An exposed β-strand poses a mixed chemical problem: its backbone needs hydrogen-bond partners in a precise geometry, while the surface around it combines greasy side chains with charges that are costly to strip of water. The site here was of that kind, on an MPN domain-containing protein from a flowering plant (Mesangiospermae), and the binder was a 94-residue minibinder.

Target sequence, possibly a single domain of the protein: MATNEQSVLQFFPSTTSLTAKVHPVVIFNICDCYVRRPDQAERVIGTLLGSVSADGTVDIRNSYAVPHNESSDQVALDIDYHHNMLLSHQKVNPKEVIVGWYSTGFGVRAGSALIHDFYSREVQNPIHMTVDTGFTNGEASIKAFVTVNLSLRDQQLAAQFQEIPLDLRMVEAERVGCKYCLS

Starting binder: RRDRDDVRRLRSRFRRLRRLRDEYDDQDQDEFFDQVGGIDISSGGTTQYFAFKNPDSLFKFFDLLEEIEDDDPEDEETIRLLERVLAKILEAFQ

A model of the two together, with the target as the first chain:
């Protein structure tokens, strides 16, 4: 009997249990991009490529950084660069699609909801991966999230980022295929 | 009853936060958003964050919260989530 307009917030969390698996080369690429970032940049933001299986497993096989500028109330991604890189990657691996985006640094911060909104227009239900390069306790912390958009009277004001399981894939059996340089 | 206590606590918390925001000038409001625009709301060993799109969205969220009817029982879990979010925002200023 309740109407949608009378609901203050609508939460529709996914009933599908999602898990993520990331190939180590993706993490190496992200860390390399972080080290090589311009001196003024606080973080690196980029696109995740791979596939989603019918059982809800997100397989993250590749990534590329996307140039961006952040200000107090805006985040501007270089859209032309992003699309050109997507096309270039898909020519080599046509089965790889956008599965989400990543950021370096700890946690989800101001502006992350805007970036996620952009990726939600690119793919349905994108994941977000954080790569904390601060080495707390001597280890990098890598986490993956799904989101629930939070709307109030048809205004999307916020997103809730909910952690999902993330496994690092071993590459031992792919030594023959690991000879490609990621550049 | 209990629902009314939850709504009363929610309204009290957002009034405190609104007064805190009003103490900031334009330059301080950018710093305010940097502190509270993304919030760790983790519980039960599961990591969760709540992130607003921009400063305008944060303050629209508060304005719209004042329009929640006190006796809507279907919003009980939503109100508890919102109360937790506001409490975490206020903790960031200790």
């Amino acid at each position: 009997m309740a109407t949608n307009e009378q609901s203050v917030l609508q939460f529709f969390p996914s009933t599908t249990s999602l898990t993520a698996k990331v190939h180590p080369v993706v993490i190496f690429n992200i860390c390399d991009c972080y080290v090589r970032r311009p001196d003024q940049a606080e973080r690196v933001i980029g696109t995740l490529l791979g596939s989603v299986s019918a059982d809800g497993t997100v397989d993250i096989r590749n990534s590329y950084a996307v140039p961006h500028n952040e200000s107090s109330d805006q985040v501007a991604l270089d859209i032309d660069y992003h699309h050109n890189m997507l096309l270039s990657h898909q020519k080599v691996n046509p089965k790889e699609v956008i599965v989400g985006w990543y950021s370096t640094g700890f946690g989800v911060r101001a502006g992350s909801a805007l970036i996620h909104d952009f990726y939600s227009r690119e793919v349905q239900n994108p994941i977000h991966m954080t790569v904390d390069t601060g080495f707390t306790n001597g280890e990098a912390s890598i986490k993956a999230f799904v989101t629930v958009n939070l709307s109030l009277r048809d205004q999307q004001l916020a997103a809730q980022f909910q952690e999902i399981p993330l496994d690092l894939r071993m590459v031992e059996a792919e030594r023959v295929g690991c000879k490609y340089c990621l550049s | 009853r209990r629902d009314r206590d939850d709504v009363r606590r929610l309204r009290s918390r957002f009034r405190r936060l609104r007064r805190l925001r009003d103490e900031y000038d334009d330059q301080d409001q950018d710093e305010f958003f940097d502190q509270v625009g993304g919030i760790d709301i983790s519980s039960g060993g599961t990591t969760q964050y709540f992130a607003f799109k921009n400063p305008d969205s944060l303050f629209k969220f508060f304005d719209l919260l004042e329009e929640i009817e006190d006796d809507d029982p279907e919003d009980e879990e939503t109100i508890r989530l919102l109360e937790r979010v506001l409490a975490k925002i206020l903790e960031a200023f200790q």

All structures and binding effects were computed, and none was measured. Each mutant was made from the parent, meaning the best design at that point, and every change was in the binder.

## Mutant 1: D34E/A51L/I68A

Binder Ala51, in the second strand, paired its backbone with target Ala159 and rested against Phe161. Binder Asp34 grazed target Ala110, and loop residue Ile68 touched target Val8. The mutant was predicted to bind far worse and could not be placed reliably on the target. Leucine may have crowded the paired strands, but its effect was not isolated.

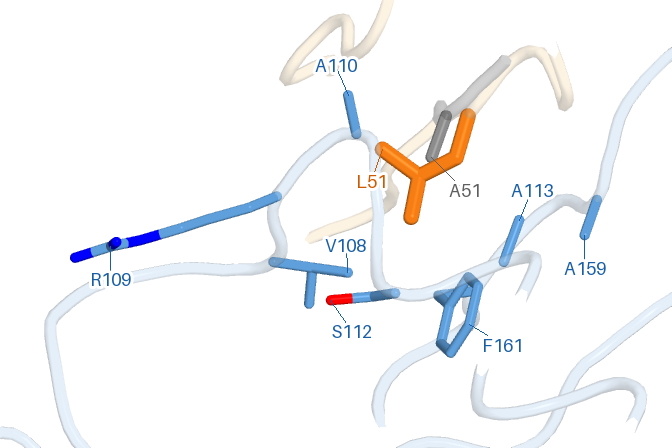
A51L, with the old side chain gray, the new one orange, and target residues including Ala159 and Phe161 blue. Only one of the repeated predictions is pictured each time, with dashes for its possible hydrogen bonds; the text follows the consensus of the predictions, so the two can differ.

## Mutant 2: G37Y/Y49K/L65N

On the same binder strand, Tyr49 lay across target Gly107, Val108 and Phe145 and paired with the backbone of Phe161. Binder Gly37 only brushed target Ala110, and binder Leu65 had no lasting partner. These changes were expected to hurt badly. No dependable complex emerged, possibly because lysine replaced a broad ring with a charge on a nonpolar patch.

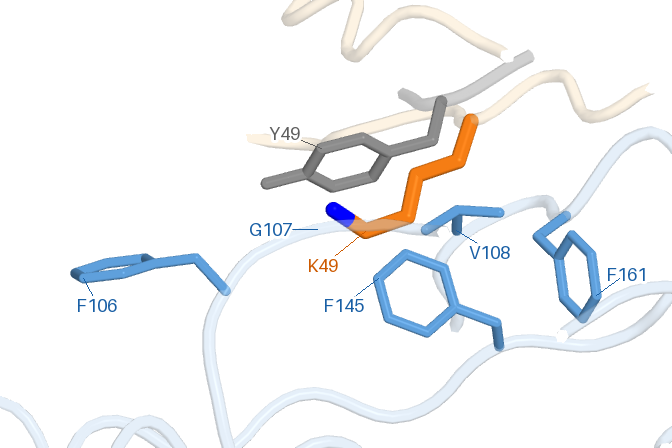
Y49K beside target Gly107, Val108, Phe145 and Phe161.

## Mutant 3: Q48V/F50V/S57A

Binder Gln48 hydrogen-bonded to target Gln160, Phe50 covered target Leu150 and Ala158, and Ser57 met target Leu157. Predicted binding was far worse. Val48 touched target Phe12 and Gln160 without a hydrogen bond, Val50 hardly reached the target, and Ala57 kept the serine's contact. Binder Thr47 also lost its backbone pairing with target Glu163, suggesting that the smaller side chains loosened the strand.

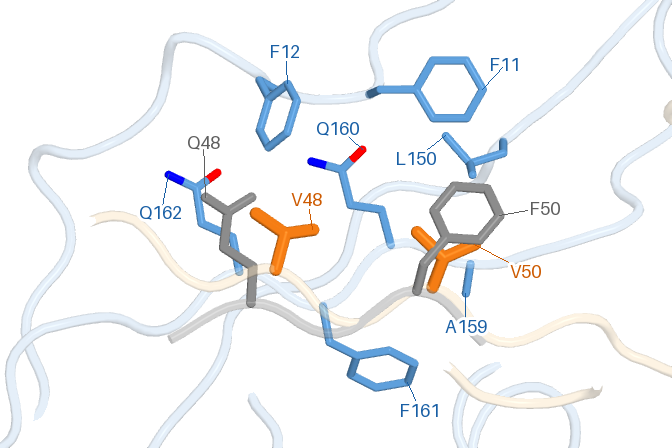
F50V and Q48V near target Phe12, Leu150, Ala159 and Gln160.

## Mutant 4: I41M/F52Y/L82V

Binder Ile41 skimmed target Gln160, Phe52 sat against target Ala158, and Leu82, in the fourth helix, touched target Leu9. This mutant was also predicted to bind far worse. Met41 and Val82 held no persistent contacts, and Tyr52 made only glancing ones. Binder Lys53 lost its hydrogen bond to the backbone of target Gln156. Several small losses of fit may have added up.

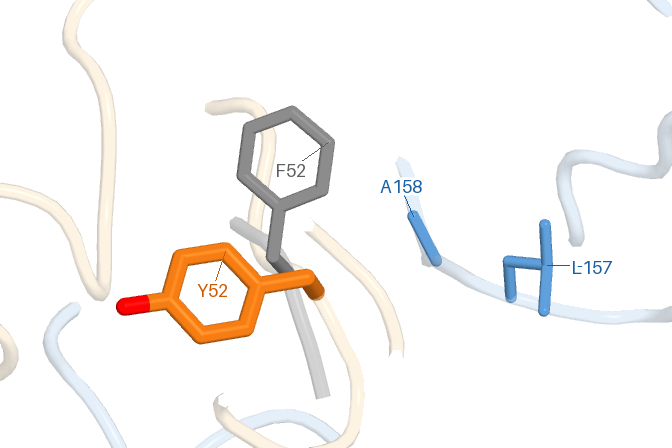
F52Y next to target Leu157 and Ala158.

## Mutant 5: Q48L/A51D

Both changes fell in the binder's pairing strand, where Gln48 bonded to target Gln160 and Ala51 met target Ala159 and Phe161. They were expected to hurt severely, and the binding geometry became uncertain. Leucine cannot supply a side-chain hydrogen bond, and aspartate would probably have paid heavily for burial beside an aromatic ring.

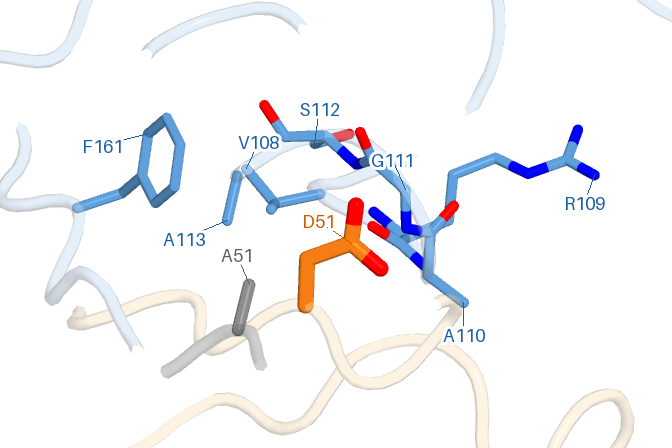
A51D, laid onto the parent's pose, among target Val108, Ala110, Ala113 and Phe161.

## Mutant 6: Q48V/S57N/E69L

In the parent, Gln48 bonded to target Gln160, Ser57 touched target Leu157, and Glu69 had no regular partner. The result was a large drop in predicted binding. Asn57 gained a hydrogen bond to the backbone of target Leu157, but Val48 could only lean on Gln160, and binder Thr47 lost hydrogen bonds to target Glu163. Both mutants carrying Q48V disturbed Thr47, hinting that glutamine steadied this end of the strand.

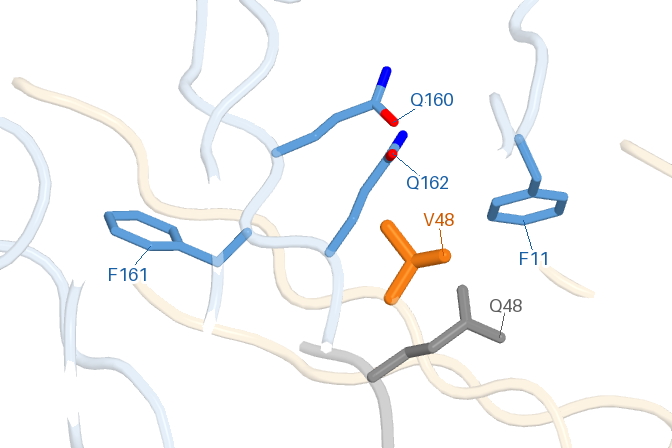
Q48V with target Phe11, Gln160, Phe161 and Gln162.

## Mutant 7: G37F/K53R

Binder Gly37 lay just within reach of target Ala110. Loop residue Lys53 formed a salt bridge with target Asp117 and ran along Ala113, Leu114, Gln156 and Leu157. The pair was expected to hurt. Phe37 settled against target Ala110, and Arg53 kept the salt bridge but lost Ala113. Binder Ala51 also slipped off target Phe161, so the extra bulk may have shifted the fit.

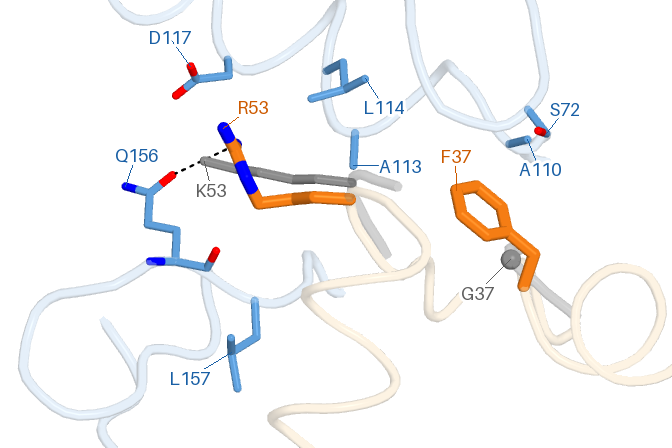
K53R and G37F near target Ala110, Ala113, Asp117 and Leu157.

## Mutant 8: L65F/L82E

Of these two helical binder leucines, Leu82 touched target Leu9, while Leu65 made no consistent contact. The mutant was predicted to bind much worse, with no trustworthy arrangement of the two chains. Added bulk or charge may have upset the binder's own helix packing, though there were no contacts to confirm this.

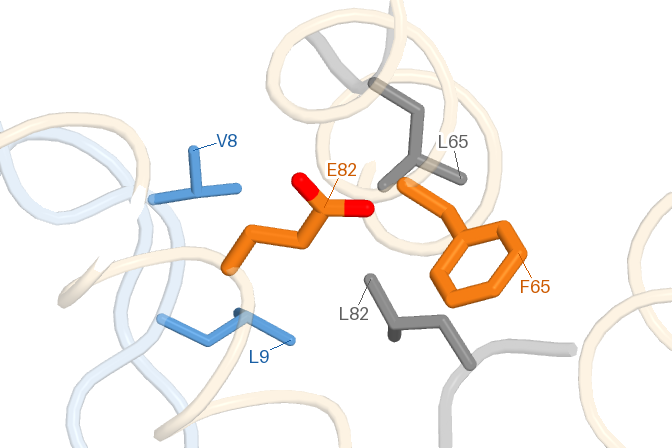
L82E and L65F, laid onto the parent's pose, with target Val8 and Leu9.

## Mutant 9: A51M/L64E

Binder Ala51 sat against target Phe161, and Leu64, in the third helix, against target Leu152. Binding was predicted to be worse. Yet Met51 kept the strand pairing and reached target Val108, Arg109 and Ala110, while Glu64 added a salt bridge to target Arg153. The contacts did not explain the loss; crowding or partial burial of the carboxylate might have outweighed them.

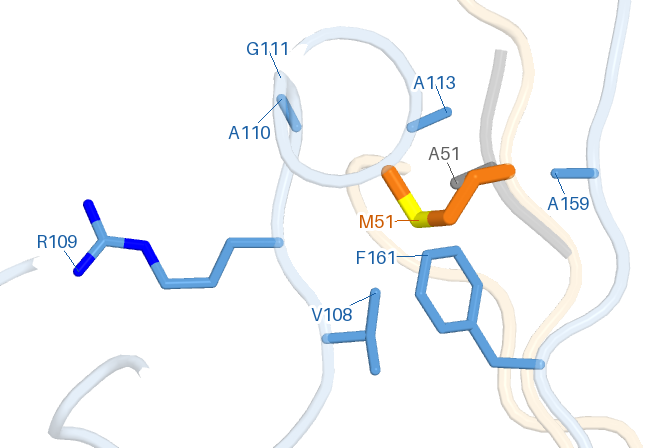
A51M among target Val108, Arg109, Ala110, Ala159 and Phe161.

## Mutant 10: G38A/V85I

Gly38, in the binder's first strand, lightly touched target Val108, Arg109 and Ala110, and binder Val85 had no stable contact. Predicted binding was essentially unchanged, so the starting design remained the parent. The new methyl of Ala38 rested on target Val108 and Arg109, and Ile85 stayed unengaged. The added surface was perhaps too small to matter here.

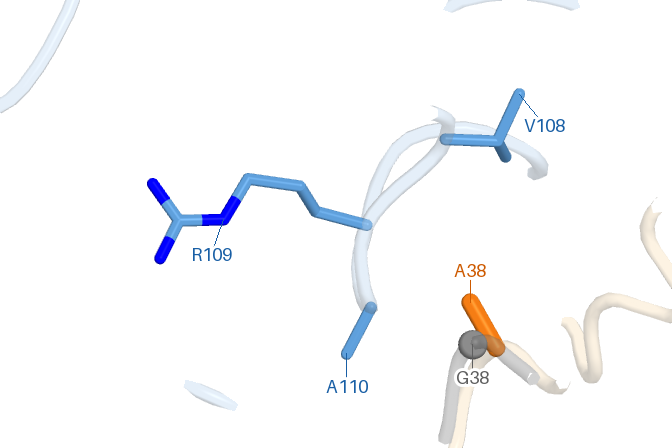
G38A beside target Val108, Arg109 and Ala110.

## Mutant 11: T46P/T47D

In the loop entering the binder's second strand, Thr46 grazed target Glu163, while Thr47 hydrogen-bonded to it and touched target Phe145. These changes were expected to hurt. Pro46 remained peripheral. Asp47 gained a salt bridge to target Lys143, but traded a side-chain hydrogen bond with Glu163 for two neighbouring negative charges, a plausible source of the penalty.

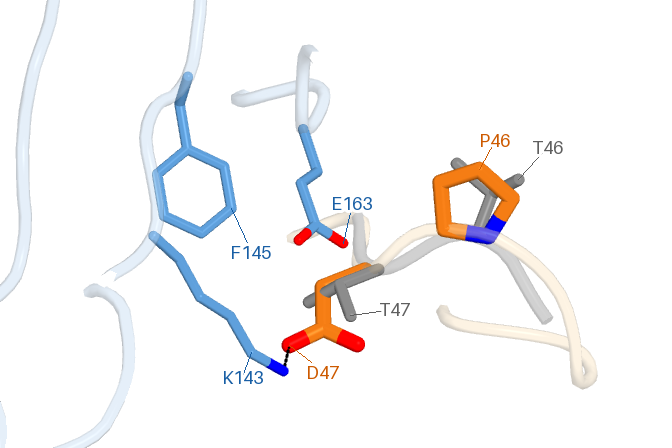
T47D and T46P with target Lys143, Phe145 and Glu163.

## Mutant 12: T46P/K60R/L64I

Binder Thr46 brushed target Glu163, and along the third helix Lys60 met target Leu157 and Leu64 met target Leu152. The mutant was predicted to bind better and became the parent. Pro46 and Arg60 kept the old contacts, while Ile64 added target Arg153. Better helix packing or a stiffer loop could have been responsible. The gain also made T47D the likelier culprit in mutant 11.

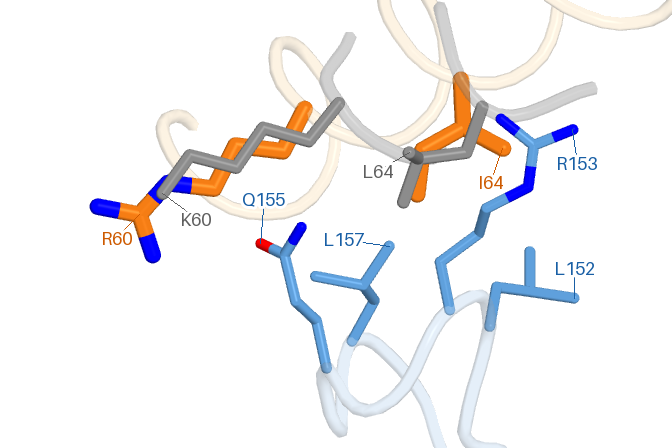
L64I and K60R near target Leu152, Arg153 and Leu157.

## Mutant 13: G38A/K53Y/P55R

In the new parent, Lys53 still bridged to target Asp117, Pro55 touched target Ser72 and Asp73, and Gly38 skimmed the target loop around Arg109. The combination was expected to help, and all three changes were carried forward.

Tyr53 gave up the salt bridge but kept the backbone pairing with target Leu157, reached Ala158 and hydrogen-bonded to Asn149. Arg55 lay against target Asp73, Ala38 against target Val108 and Arg109, and binder Phe61 gained target Leu157. A ring may have suited the partly nonpolar surroundings of position 53 better than a charged chain, although the changes were not separated.

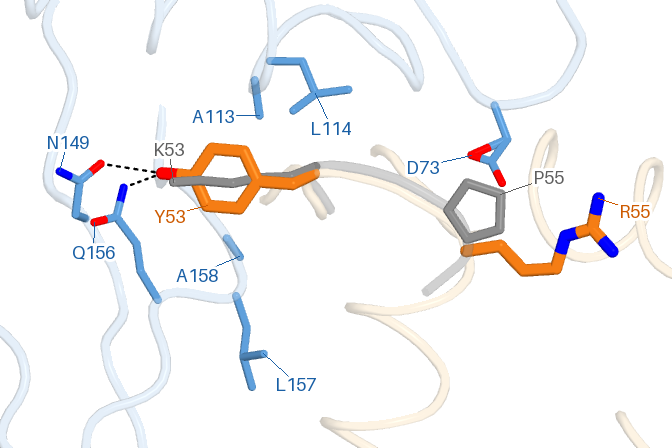
K53Y and P55R with target Asp73, Ala113, Asn149, Leu157 and Ala158.

## Mutant 14: T47P/F50V/Y53F

Binder Thr47 hydrogen-bonded to target Lys143 and Glu163, Phe50 covered target Leu150 and Ala158, and Tyr53 bonded to target Asn149. This mutant was predicted to bind worse. Pro47 kept a backbone pairing with Glu163 but lost the other hydrogen bonds, and Val50 touched only target Gln160. Phe53 lost the bond to Asn149 and gained target Leu114. The losses at positions 47 and 50 offered a likely explanation.

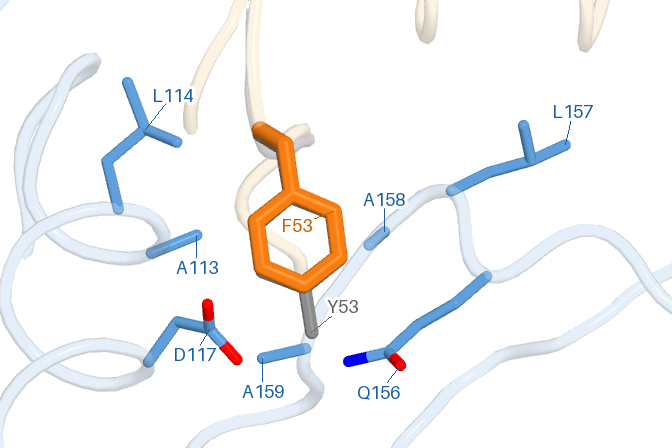
Y53F among target Ala113, Leu114, Asp117 and Leu157.

## Mutant 15: Y53F/R55N

Binder Tyr53 bonded to target Asn149 and lay against Asp117, among others, while binder Arg55 touched target Asp73. Predicted binding improved, making this the parent. Phe53 left Asp117 and Asn149 for contact with target Leu114, and Asn55 gained a backbone-mediated hydrogen bond to Asp73. Either the more nonpolar fit or the new bond could have helped. Since Y53F was tolerated here, suspicion for mutant 14 fell more firmly on T47P and F50V.

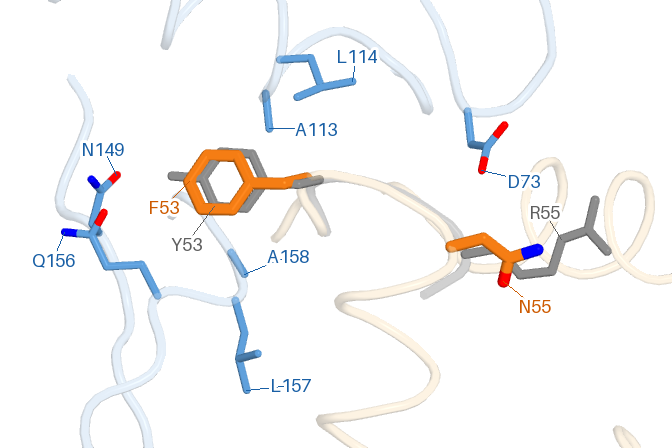
Y53F and R55N near target Asp73, Leu114, Asn149 and Leu157.

## Mutant 16: A51V/F52N

Binder Ala51 still paired with target Ala159 and touched Phe161, whereas binder Phe52 now only grazed target Ala113, Leu157 and Ala158. The changes were expected to hurt greatly, and no reliable complex was found. Branched valine may have fitted poorly where flexible methionine had at least been accommodated, or losing the ring may have weakened the binder's fold.

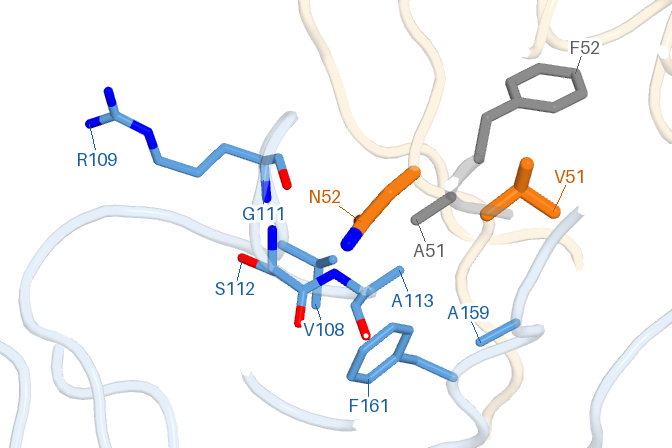
A51V and F52N with target Val108, Ala113, Ala159 and Phe161.

## Mutant 17: F53Y/S57A/I89Q

Binder Phe53 nestled among target Ala113, Leu114 and Gln156 through Ala158. Binder Ser57 touched target Leu157, and Ile89 had no sustained target contact. The mutant was predicted to bind worse. Tyr53 hydrogen-bonded to Gln156 but lost Leu114, Ala57 kept its contact, and Gln89 made none. Binder Phe61 and Leu82 lost target Leu157 and Leu152, respectively. This fitted a preference for phenylalanine, though the other changes could have disturbed the helices.

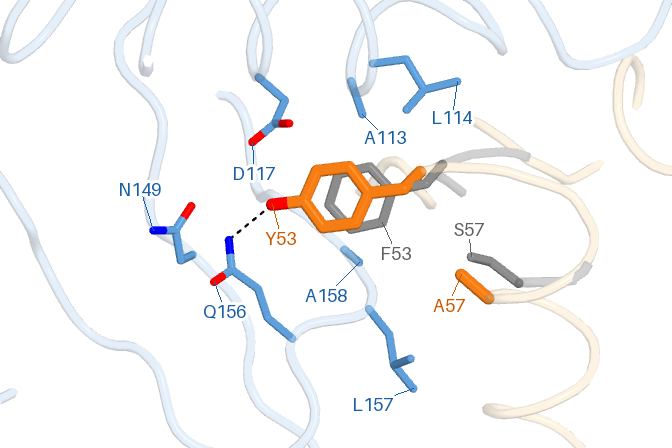
F53Y and S57A beside target Ala113, Leu114, Gln156 and Leu157.

## What the predictions favored

Mutant 15 was the best design overall. It carried G38A/T46P/K53F/P55N/K60R/L64I and was predicted to bind far better than the start, with a confidently modelled interface.

Final binder: RRDRDDVRRLRSRFRRLRRLRDEYDDQDQDEFFDQVGAIDISSGGPTQYFAFFNNDSLFRFFDILEEIEDDDPEDEETIRLLERVLAKILEAFQ

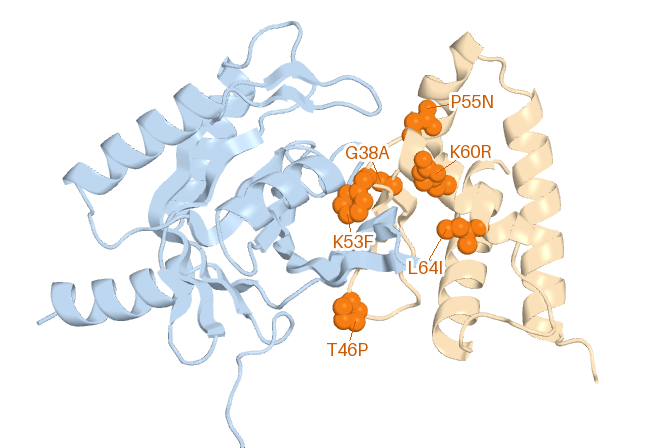
The final complex, with the target pale blue, the binder pale orange, and side chains that differ from the start as orange spheres.

The predictions favored a binder whose backbone at positions 47, 49, 51 and 53 paired with target Glu163, Phe161, Ala159 and Leu157. Along that stretch they preferred neutral hydrogen-bonding side chains at Thr47 and Gln48, aromatic rings at Tyr49 and Phe50, and a small residue at Ala51. At position 53, the best design used phenylalanine against target Ala113 and Leu114 and did without the salt bridge to Asp117.

Around the strand, the favored binder placed Asn55 by target Asp73 and covered target Leu152 and Leu157 with Arg60, Phe61, Ile64 and Leu82. The predictions argued against bulk or charge at binder position 51, an acid or proline at 47, aliphatic replacements for Gln48, and giving up the rings at 49, 50 and 52 or the leucine at 82. Because every mutant combined changes, these preferences remained inferences, and a new salt bridge or extra contact did not by itself mean better predicted binding.